Student: The target is an acetyltransferase (GNAT) family protein from Actinomycetes.

Target sequence: MTEAGSWVIELADVNNPACEALLHDYYVEVSDRYYRLREGRDSTPEEIETGFPQMRSDDLAPPTGEFIVARRADDETALVGCVGLRRLRDDTGARVAELRRLYVRPELRRAGLGGSLLLCVEDVARVWGVTAMRLDTRLDLEEARALYLRHGWVEVPPFSDAFYAEVWYAKDL

Starting nanobody, numbered sequentially: QLQLVESGGGLVQAGGSMRLSCAASRNISYWVTGWHRQAPGKQRELVAKIFVSTTSYADSVKGRFTISRDNTKNTVYLQMNSLKVEDTAVYYCAAQVLMADDLYWGQGTQVTVSS

Computed backbone of the complex, before any changes:
């Protein structure tokens, strides 16, 4: 049973070992979901160890981005969710940012943390002077997609080539 | 860290067949790999992709194109049958580790379908 209001949301150094560990758990979860969908099994340790370093997050730090974490209020070392923001260069000169790495540990889902992280990252983007945000995601990540739609993100035509991008969303700020 | 080299492109008459190959410089058996194409004046579009044993195709090529992979040769193939003039494009091989930020791209190979 998760108690309401038991977390603090704050900016974090994405290179911090606690952030790396959280991102590793995120990677394992999304990797296992993909392998289950495609291959009927979880990821192997080799698949995780080889793949996780390729999910680089070093640009989720100033000046190219920001990283936001949620931690338990009663344990300063217990990270329970995150979201990242990356500046994009647009040929038109528009100030656009990409949302990345939205993750909430399973036990805190449906407690509003995902929405709180999303609102926080949108506010950070507004402080940057960003006028629009974008993201791409997989169709099988249904809970995150529902969250984006509830917060005013809309589906848009594809803007990226990634093999794992199956649906594209944007939001004017 | 990964090089992709396409081969097999060229000129072909409509209704004909052609096979593209993409040789990778290392083991890509657990990567998503596939093909994009770009016709003049158009945006690049996904044509086909393969992940381990699962394949998917753009609607415009479904039933005519087949993607396959030979893990012993680190090579991905695109068999293109019943070619149409609208299949004319530069075809790019690409590969991506799961959830990685960037794709690795080949240099592209021209496929031209004459009427």

All structures and binding outcomes discussed here are computed predictions rather than measurements.

What does Leu98→Tyr/Met99→Leu in the binder's CDR3 do?

Tutor: This design is predicted to bind far more weakly. In the starting sequence, Leu98 lies against the target's Ser31, Tyr34, Tyr35 and Tyr164, and Met99 against its Tyr27 and Val30. With both replaced, the binder cannot be placed reliably. Tyrosine may be too bulky, or leucine may lack methionine's reach, but the effects cannot be separated.

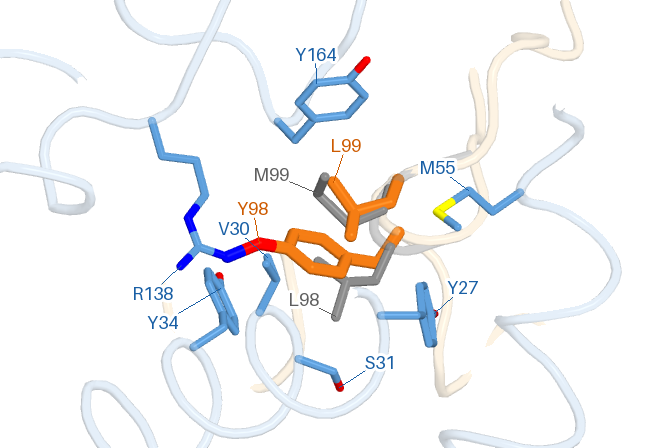
Leu98→Tyr/Met99→Leu, with old side chains gray, new ones orange, and target Tyr27, Val30, Ser31, Tyr34, Met55, Arg138 and Tyr164 blue. In every panel, a dashed line is a polar contact in that particular model; the discussion ignores those that don't recur across predictions.

Student: What about Val32→Ile/Phe51→His, in CDR1 and CDR2?

Tutor: The pair is predicted to bind more tightly. Binder Phe51 rests against the target's helical Tyr34, Tyr35 and Arg38. Histidine keeps a ring against both tyrosines and also hydrogen-bonds to them, which plausibly suits their partly polar character. Binder Ile32 retains valine's contact with target Phe163 but loses Tyr164. Elsewhere, the backbone of binder Ala100 gains a hydrogen bond to target Tyr164, and binder Lys49 is no longer near the like charge of target Arg38. Neither substitution can take sole credit, and both enter the parent sequence, on which the next design is built.

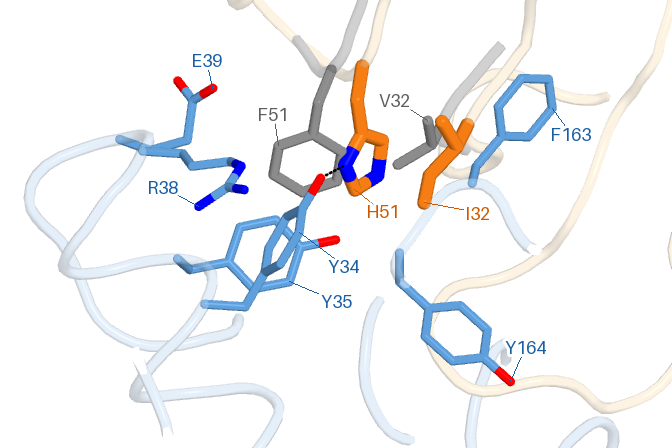
Val32→Ile/Phe51→His with target Tyr34, Tyr35, Arg38, Glu39, Phe163 and Tyr164.

Student: How does Thr33→Tyr in CDR1 fare?

Tutor: It is predicted to bind more weakly, so threonine stays. Either residue only grazes target Phe163, and the contacts do not explain the loss.

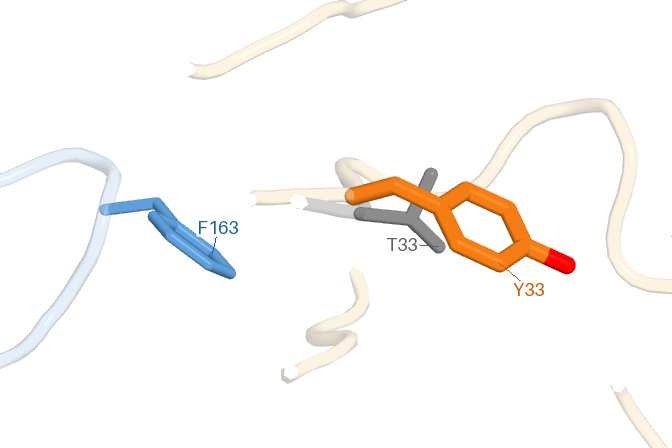
Thr33→Tyr beside target Phe163.

Student: And next door, Gly34→Tyr?

Tutor: That design is predicted to bind far more weakly. Glycine hardly reaches target Phe163, whereas tyrosine presses against it. However, binder Leu46 and Ala94 lose their contacts with that ring, and binder Gln96 loses target Ala162. Glycine probably leaves room for Phe163 to settle among the other binder residues, and it is retained.

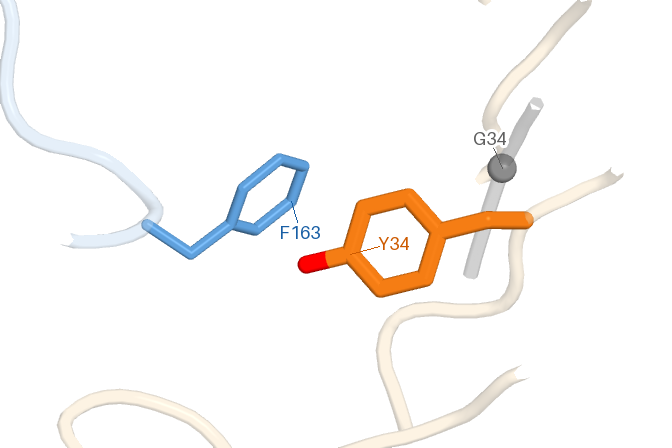
Gly34→Tyr beside target Phe163.

Student: What happens with Tyr30→Asn/Ile32→Thr, both in CDR1?

Tutor: Predicted binding is about the same. Binder Tyr30 lies against target Glu46 and Glu47 and hydrogen-bonds to Glu46; asparagine trades this for a hydrogen bond to target Thr50. Binder Thr32 keeps target Phe163 and adds a hydrogen bond to Tyr164. That tyrosine gains interactions with binder Gln96 and Leu98 but loses those with Met99 and Ala100. The exchanges may cancel out, and the parent sequence is unchanged.

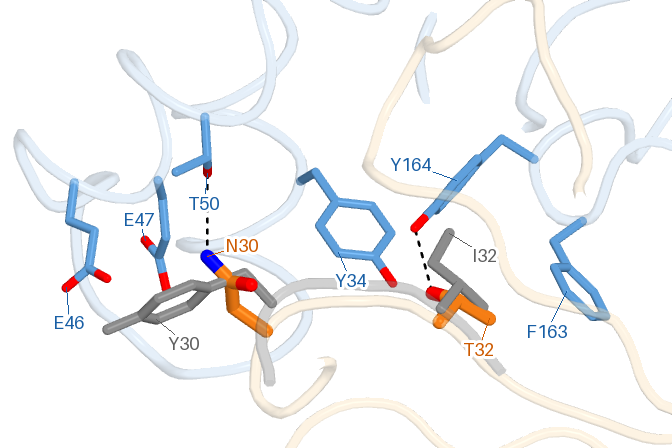
Tyr30→Asn/Ile32→Thr with target Tyr34, Glu46, Glu47, Thr50, Phe163 and Tyr164.

Student: What does Ile32→Arg do?

Tutor: With arginine, the binder is predicted to bind far more weakly. Isoleucine simply touches target Phe163, while arginine adds hydrogen bonds to the target's Tyr34 and the backbone of Phe163. It also brings a positive charge close to target Arg38, and binder Leu103 and Trp105 lose contact with target Asp161. Repulsion and bulk may outweigh the new bonds. Ile32 stays.

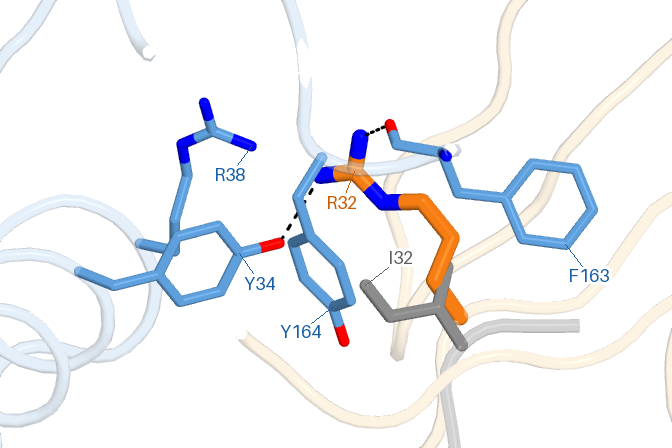
Ile32→Arg among target Tyr34, Arg38, Phe163 and Tyr164.

Student: How about Ala100→Ser in CDR3?

Tutor: It is predicted to bind about as tightly as the parent sequence. Serine preserves alanine's contact with target Gln54 and its backbone hydrogen bond to target Tyr164, and adds a bond to the backbone of Gln54. Binder Asp101 gains a salt bridge with target Arg86, while binder Met99 loses Tyr164. A small hydroxyl seems tolerated without clear benefit, and alanine is kept.

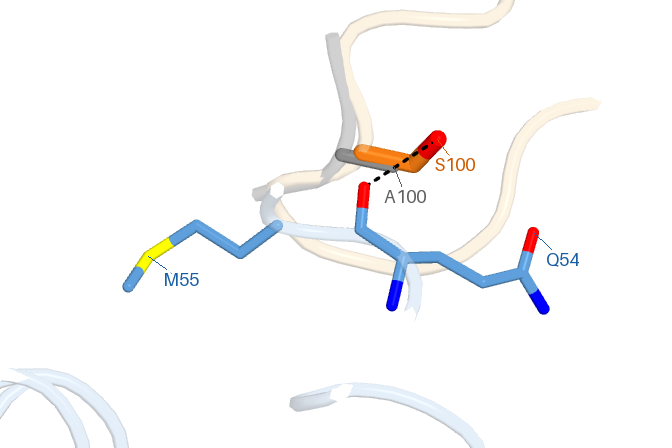
Ala100→Ser beside target Gln54 and Met55.

Student: And Leu103→Lys, further along CDR3?

Tutor: This design is predicted to bind more tightly. Leucine rests against Asp161 and Phe163 in a target loop. Lysine keeps the Phe163 contact and hydrogen-bonds to the backbone of Asp161, while binder Ile32 gains contact with target Tyr164. Lysine probably fits because it offers both a hydrocarbon stem for the ring and a hydrogen-bond donor for the loop. Lys103 joins the parent sequence.

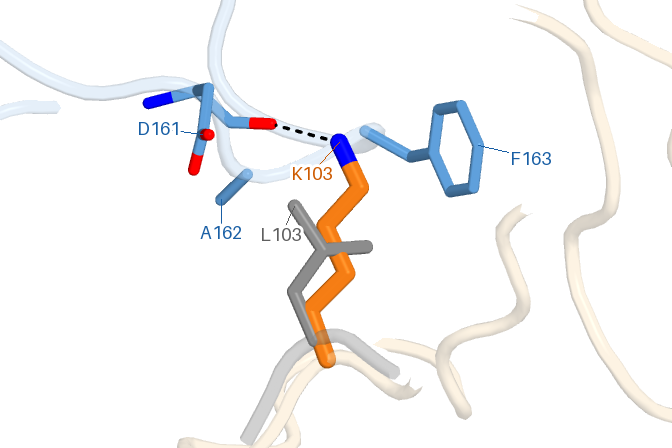
Leu103→Lys with target Asp161, Ala162 and Phe163.

Student: What comes of Tyr30→Leu in CDR1?

Tutor: The leucine version is predicted to bind more tightly. It gives up tyrosine's hydrogen bond to target Glu46, but still lies against Glu46 and Glu47 and now touches Thr50 on the same helix. Binder Val97 also gains target Thr50, and binder Met99 gains target Met55. Even glutamates have nonpolar stems, and a compact hydrophobic side chain may sit more snugly along them. Leu30 is carried forward.

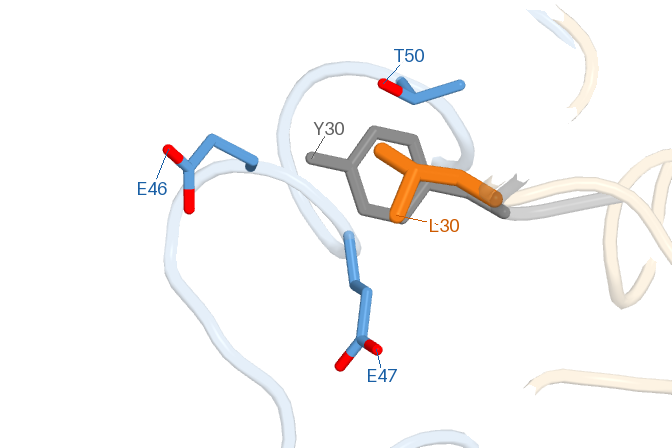
Tyr30→Leu with target Glu46, Glu47 and Thr50.

Student: What about Met99→Val in CDR3?

Tutor: It is predicted to bind far more weakly. Methionine spans the target's Tyr27, Val30, Met55 and Tyr164, whereas valine reaches only Tyr27 and Met55. Binder Leu98 also loses target Tyr35. A short, branched side chain apparently cannot fill this hydrophobic site as a long, flexible one does, so Met99 remains.

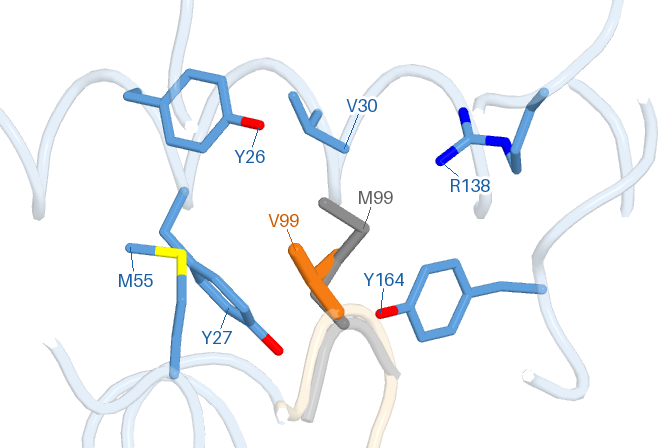
Met99→Val among target Tyr26, Tyr27, Val30, Met55, Arg138 and Tyr164.

Student: How does Ala100→Leu compare with the parent sequence?

Tutor: The prediction is that it binds far more weakly. Alanine sits against target Gln54, with its backbone hydrogen-bonded to target Tyr164. Leucine loses that bond and only brushes its target neighbours. In CDR2, binder Ser53 and Thr54 also lose hydrogen bonds to target Glu39 and Arg38, respectively. Since serine is tolerated here, leucine's size is the likely problem. Alanine stays.

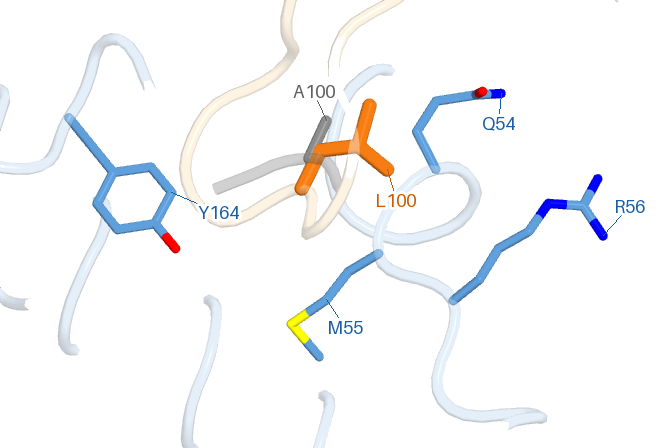
Ala100→Leu with target Gln54, Met55, Arg56 and Tyr164.

Student: And Leu98→Met?

Tutor: This one is predicted to bind more weakly. Methionine keeps the backbone hydrogen bond to target Tyr27 and lies against the target's Tyr27, Ser31 and Tyr34, but lacks leucine's contacts with Tyr35 and Tyr164. Both side chains are hydrophobic, so leucine's branched shape may be what suits this cluster of tyrosines. The parent sequence keeps Leu98.

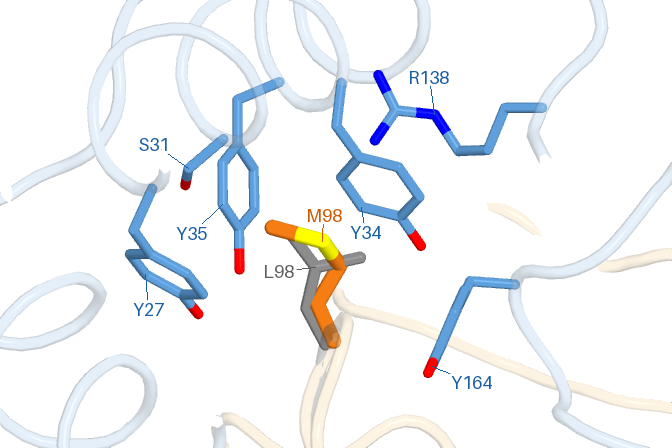
Leu98→Met among target Tyr27, Ser31, Tyr34, Tyr35, Arg138 and Tyr164.

Student: What does Ala95→Pro do, near the start of CDR3?

Tutor: The design is predicted to bind far more weakly and is set aside. Alanine makes only glancing contact with target Phe163, and proline yields no dependable model of the complex. Proline restricts the backbone and removes its amide hydrogen, so it may distort the base of CDR3.

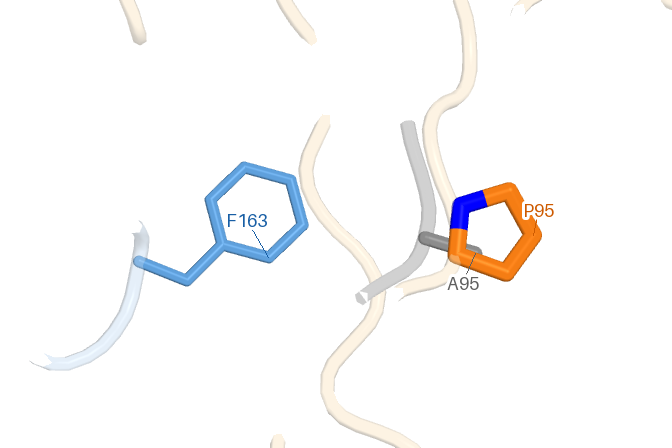
Ala95→Pro beside target Phe163.

Student: How about Val52→His/Leu98→Glu, in CDR2 and CDR3?

Tutor: Together they give a design predicted to bind more weakly. Binder His52 exchanges valine's contact with target Glu39 for contact with target Tyr35 and a hydrogen bond to Glu47. Binder Glu98 forms a salt bridge with target Arg138 but gives up leucine's contacts with Ser31, Tyr35 and Tyr164. Binder Ser53 and Thr54 lose hydrogen bonds too. The new polar interactions may not repay these losses, though neither substitution can be blamed alone. Neither is kept.

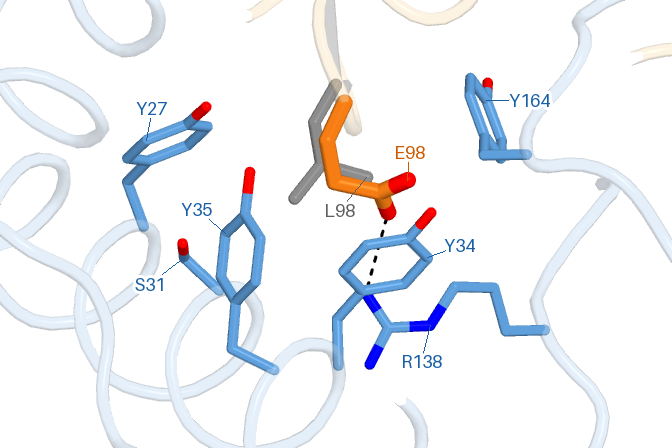
Leu98→Glu among target Tyr27, Ser31, Tyr34, Tyr35, Arg138 and Tyr164.

Student: What happens with Thr33→Arg/Lys103→Phe?

Tutor: This pair is predicted to bind far more weakly. Binder Arg33, like threonine, scarcely meets target Phe163. Binder Phe103 lies along target Asp161, Ala162 and Phe163 but lacks lysine's hydrogen bond, and binder Ile32 and Met99 both lose target Tyr164. The missing bond may matter, but so may position 33, where tyrosine alone is unfavorable. The parent sequence stands.

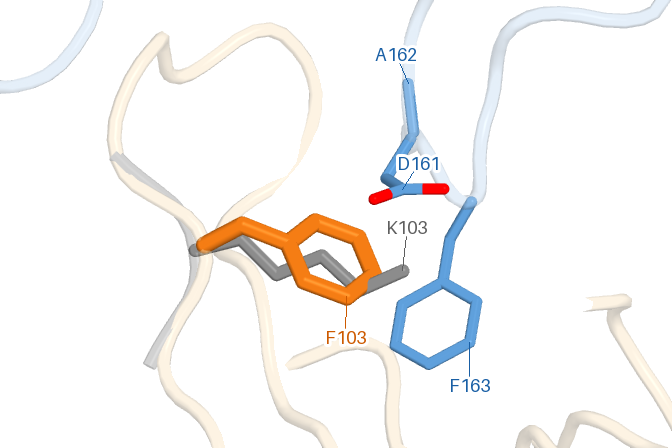
Lys103→Phe with target Asp161, Ala162 and Phe163.

Student: And Val97→Asn in CDR3?

Tutor: With asparagine, the binder is predicted to bind more weakly. Valine lies along the target's helical Thr50, Gly51 and Gln54; asparagine keeps Gly51 and Gln54 but loses Thr50. Its amide finds no hydrogen-bond partner on the target, which may make it costly to remove from water. Valine is retained.

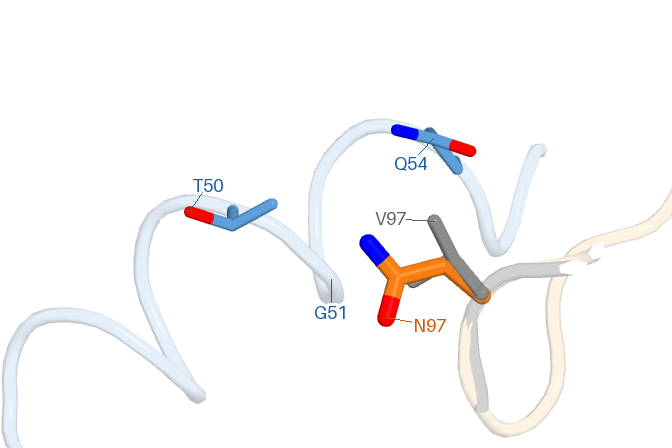
Val97→Asn with target Thr50, Gly51 and Gln54.

Student: What about Gly34→Trp in CDR1?

Tutor: It is predicted to bind far more weakly. Tryptophan makes the close contact with target Phe163 that glycine lacks, but binder His36 and Leu46 lose that ring, and binder Lys49 loses its hydrogen bond to the Phe163 backbone. A new salt bridge from binder Lys103 to target Asp161 does not compensate. As with tyrosine, bulk seems to crowd Phe163 out of place, so glycine stays.

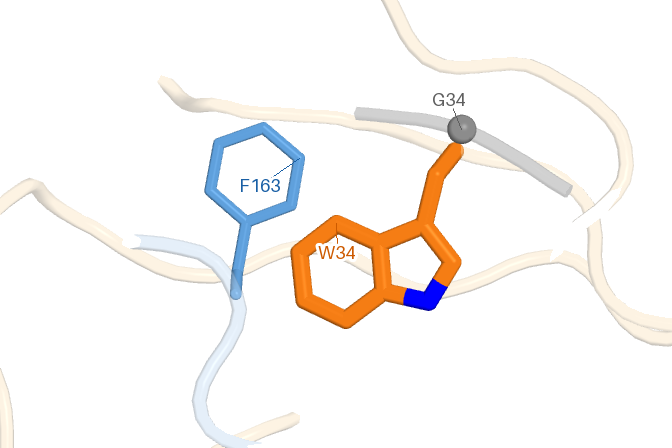
Gly34→Trp beside target Phe163.

Student: How does Gln96→Glu/Ala100→Ser in CDR3 fare?

Tutor: The design is predicted to bind more weakly and is not kept. Binder Gln96 nestles against target Ala162, Phe163 and Tyr164; glutamate hydrogen-bonds to that loop's backbone but no longer rests against Tyr164. Binder Ser100 only skims target Gln54 and Tyr164, without alanine's backbone hydrogen bond. Serine alone is neutral in an earlier parent sequence, which casts suspicion on the glutamate, although no design isolates it.

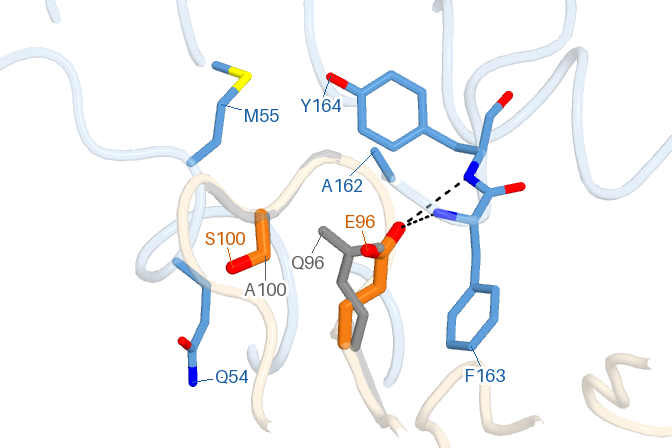
Gln96→Glu/Ala100→Ser with target Gln54, Met55, Ala162, Phe163 and Tyr164.

Student: Which design ranks best overall?

Tutor: The one carrying Tyr30→Leu/Val32→Ile/Phe51→His/Leu103→Lys. It is predicted to bind far more tightly than the starting nanobody, with a confidently modelled interface.

Its sequence: QLQLVESGGGLVQAGGSMRLSCAASRNISLWITGWHRQAPGKQRELVAKIHVSTTSYADSVKGRFTISRDNTKNTVYLQMNSLKVEDTAVYYCAAQVLMADDKYWGQGTQVTVSS

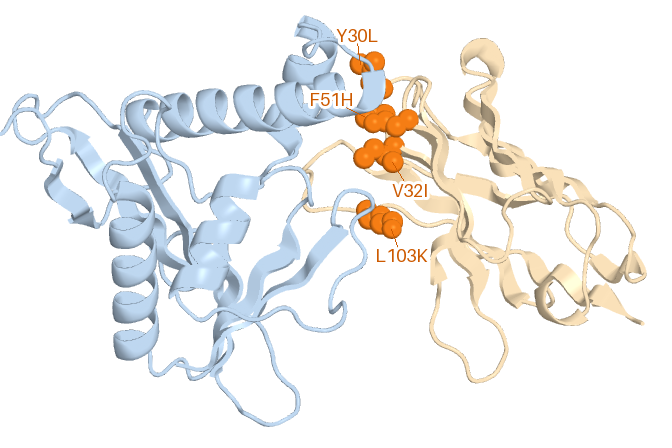
The whole final complex, with the target pale blue, the binder pale orange and side chains that differ from the start as orange spheres.

Student: So what does this target want from a binder?

Tutor: The predictions favor a CDR3 with well-fitted hydrophobic side chains: Val97 against the target's Thr50, Gly51 and Gln54, branched Leu98 among its tyrosines, and long Met99 reaching its Val30 and Met55. Binder position 100 does best small, as alanine or serine.

They also favor an uncrowded seat for target Phe163, lined by binder Ile32, His36, Leu46, Lys49, Ala94 and Gln96, with Gly34 leaving space. Around it, the preferred binder residues are Lys103, bonding to the backbone of target Asp161, and Leu30, lying along the helix bearing target Glu46. Binder His51, assessed only together with Ile32, supplies a polar ring for target Tyr34 and Tyr35.

The predictions disfavor bulk at binder positions 34 and 100, tyrosine at 33, arginine at 32, proline at 95, asparagine at 97, methionine at 98 and valine at 99. A new hydrogen bond or salt bridge is not expected to help when it comes at the cost of the surrounding fit.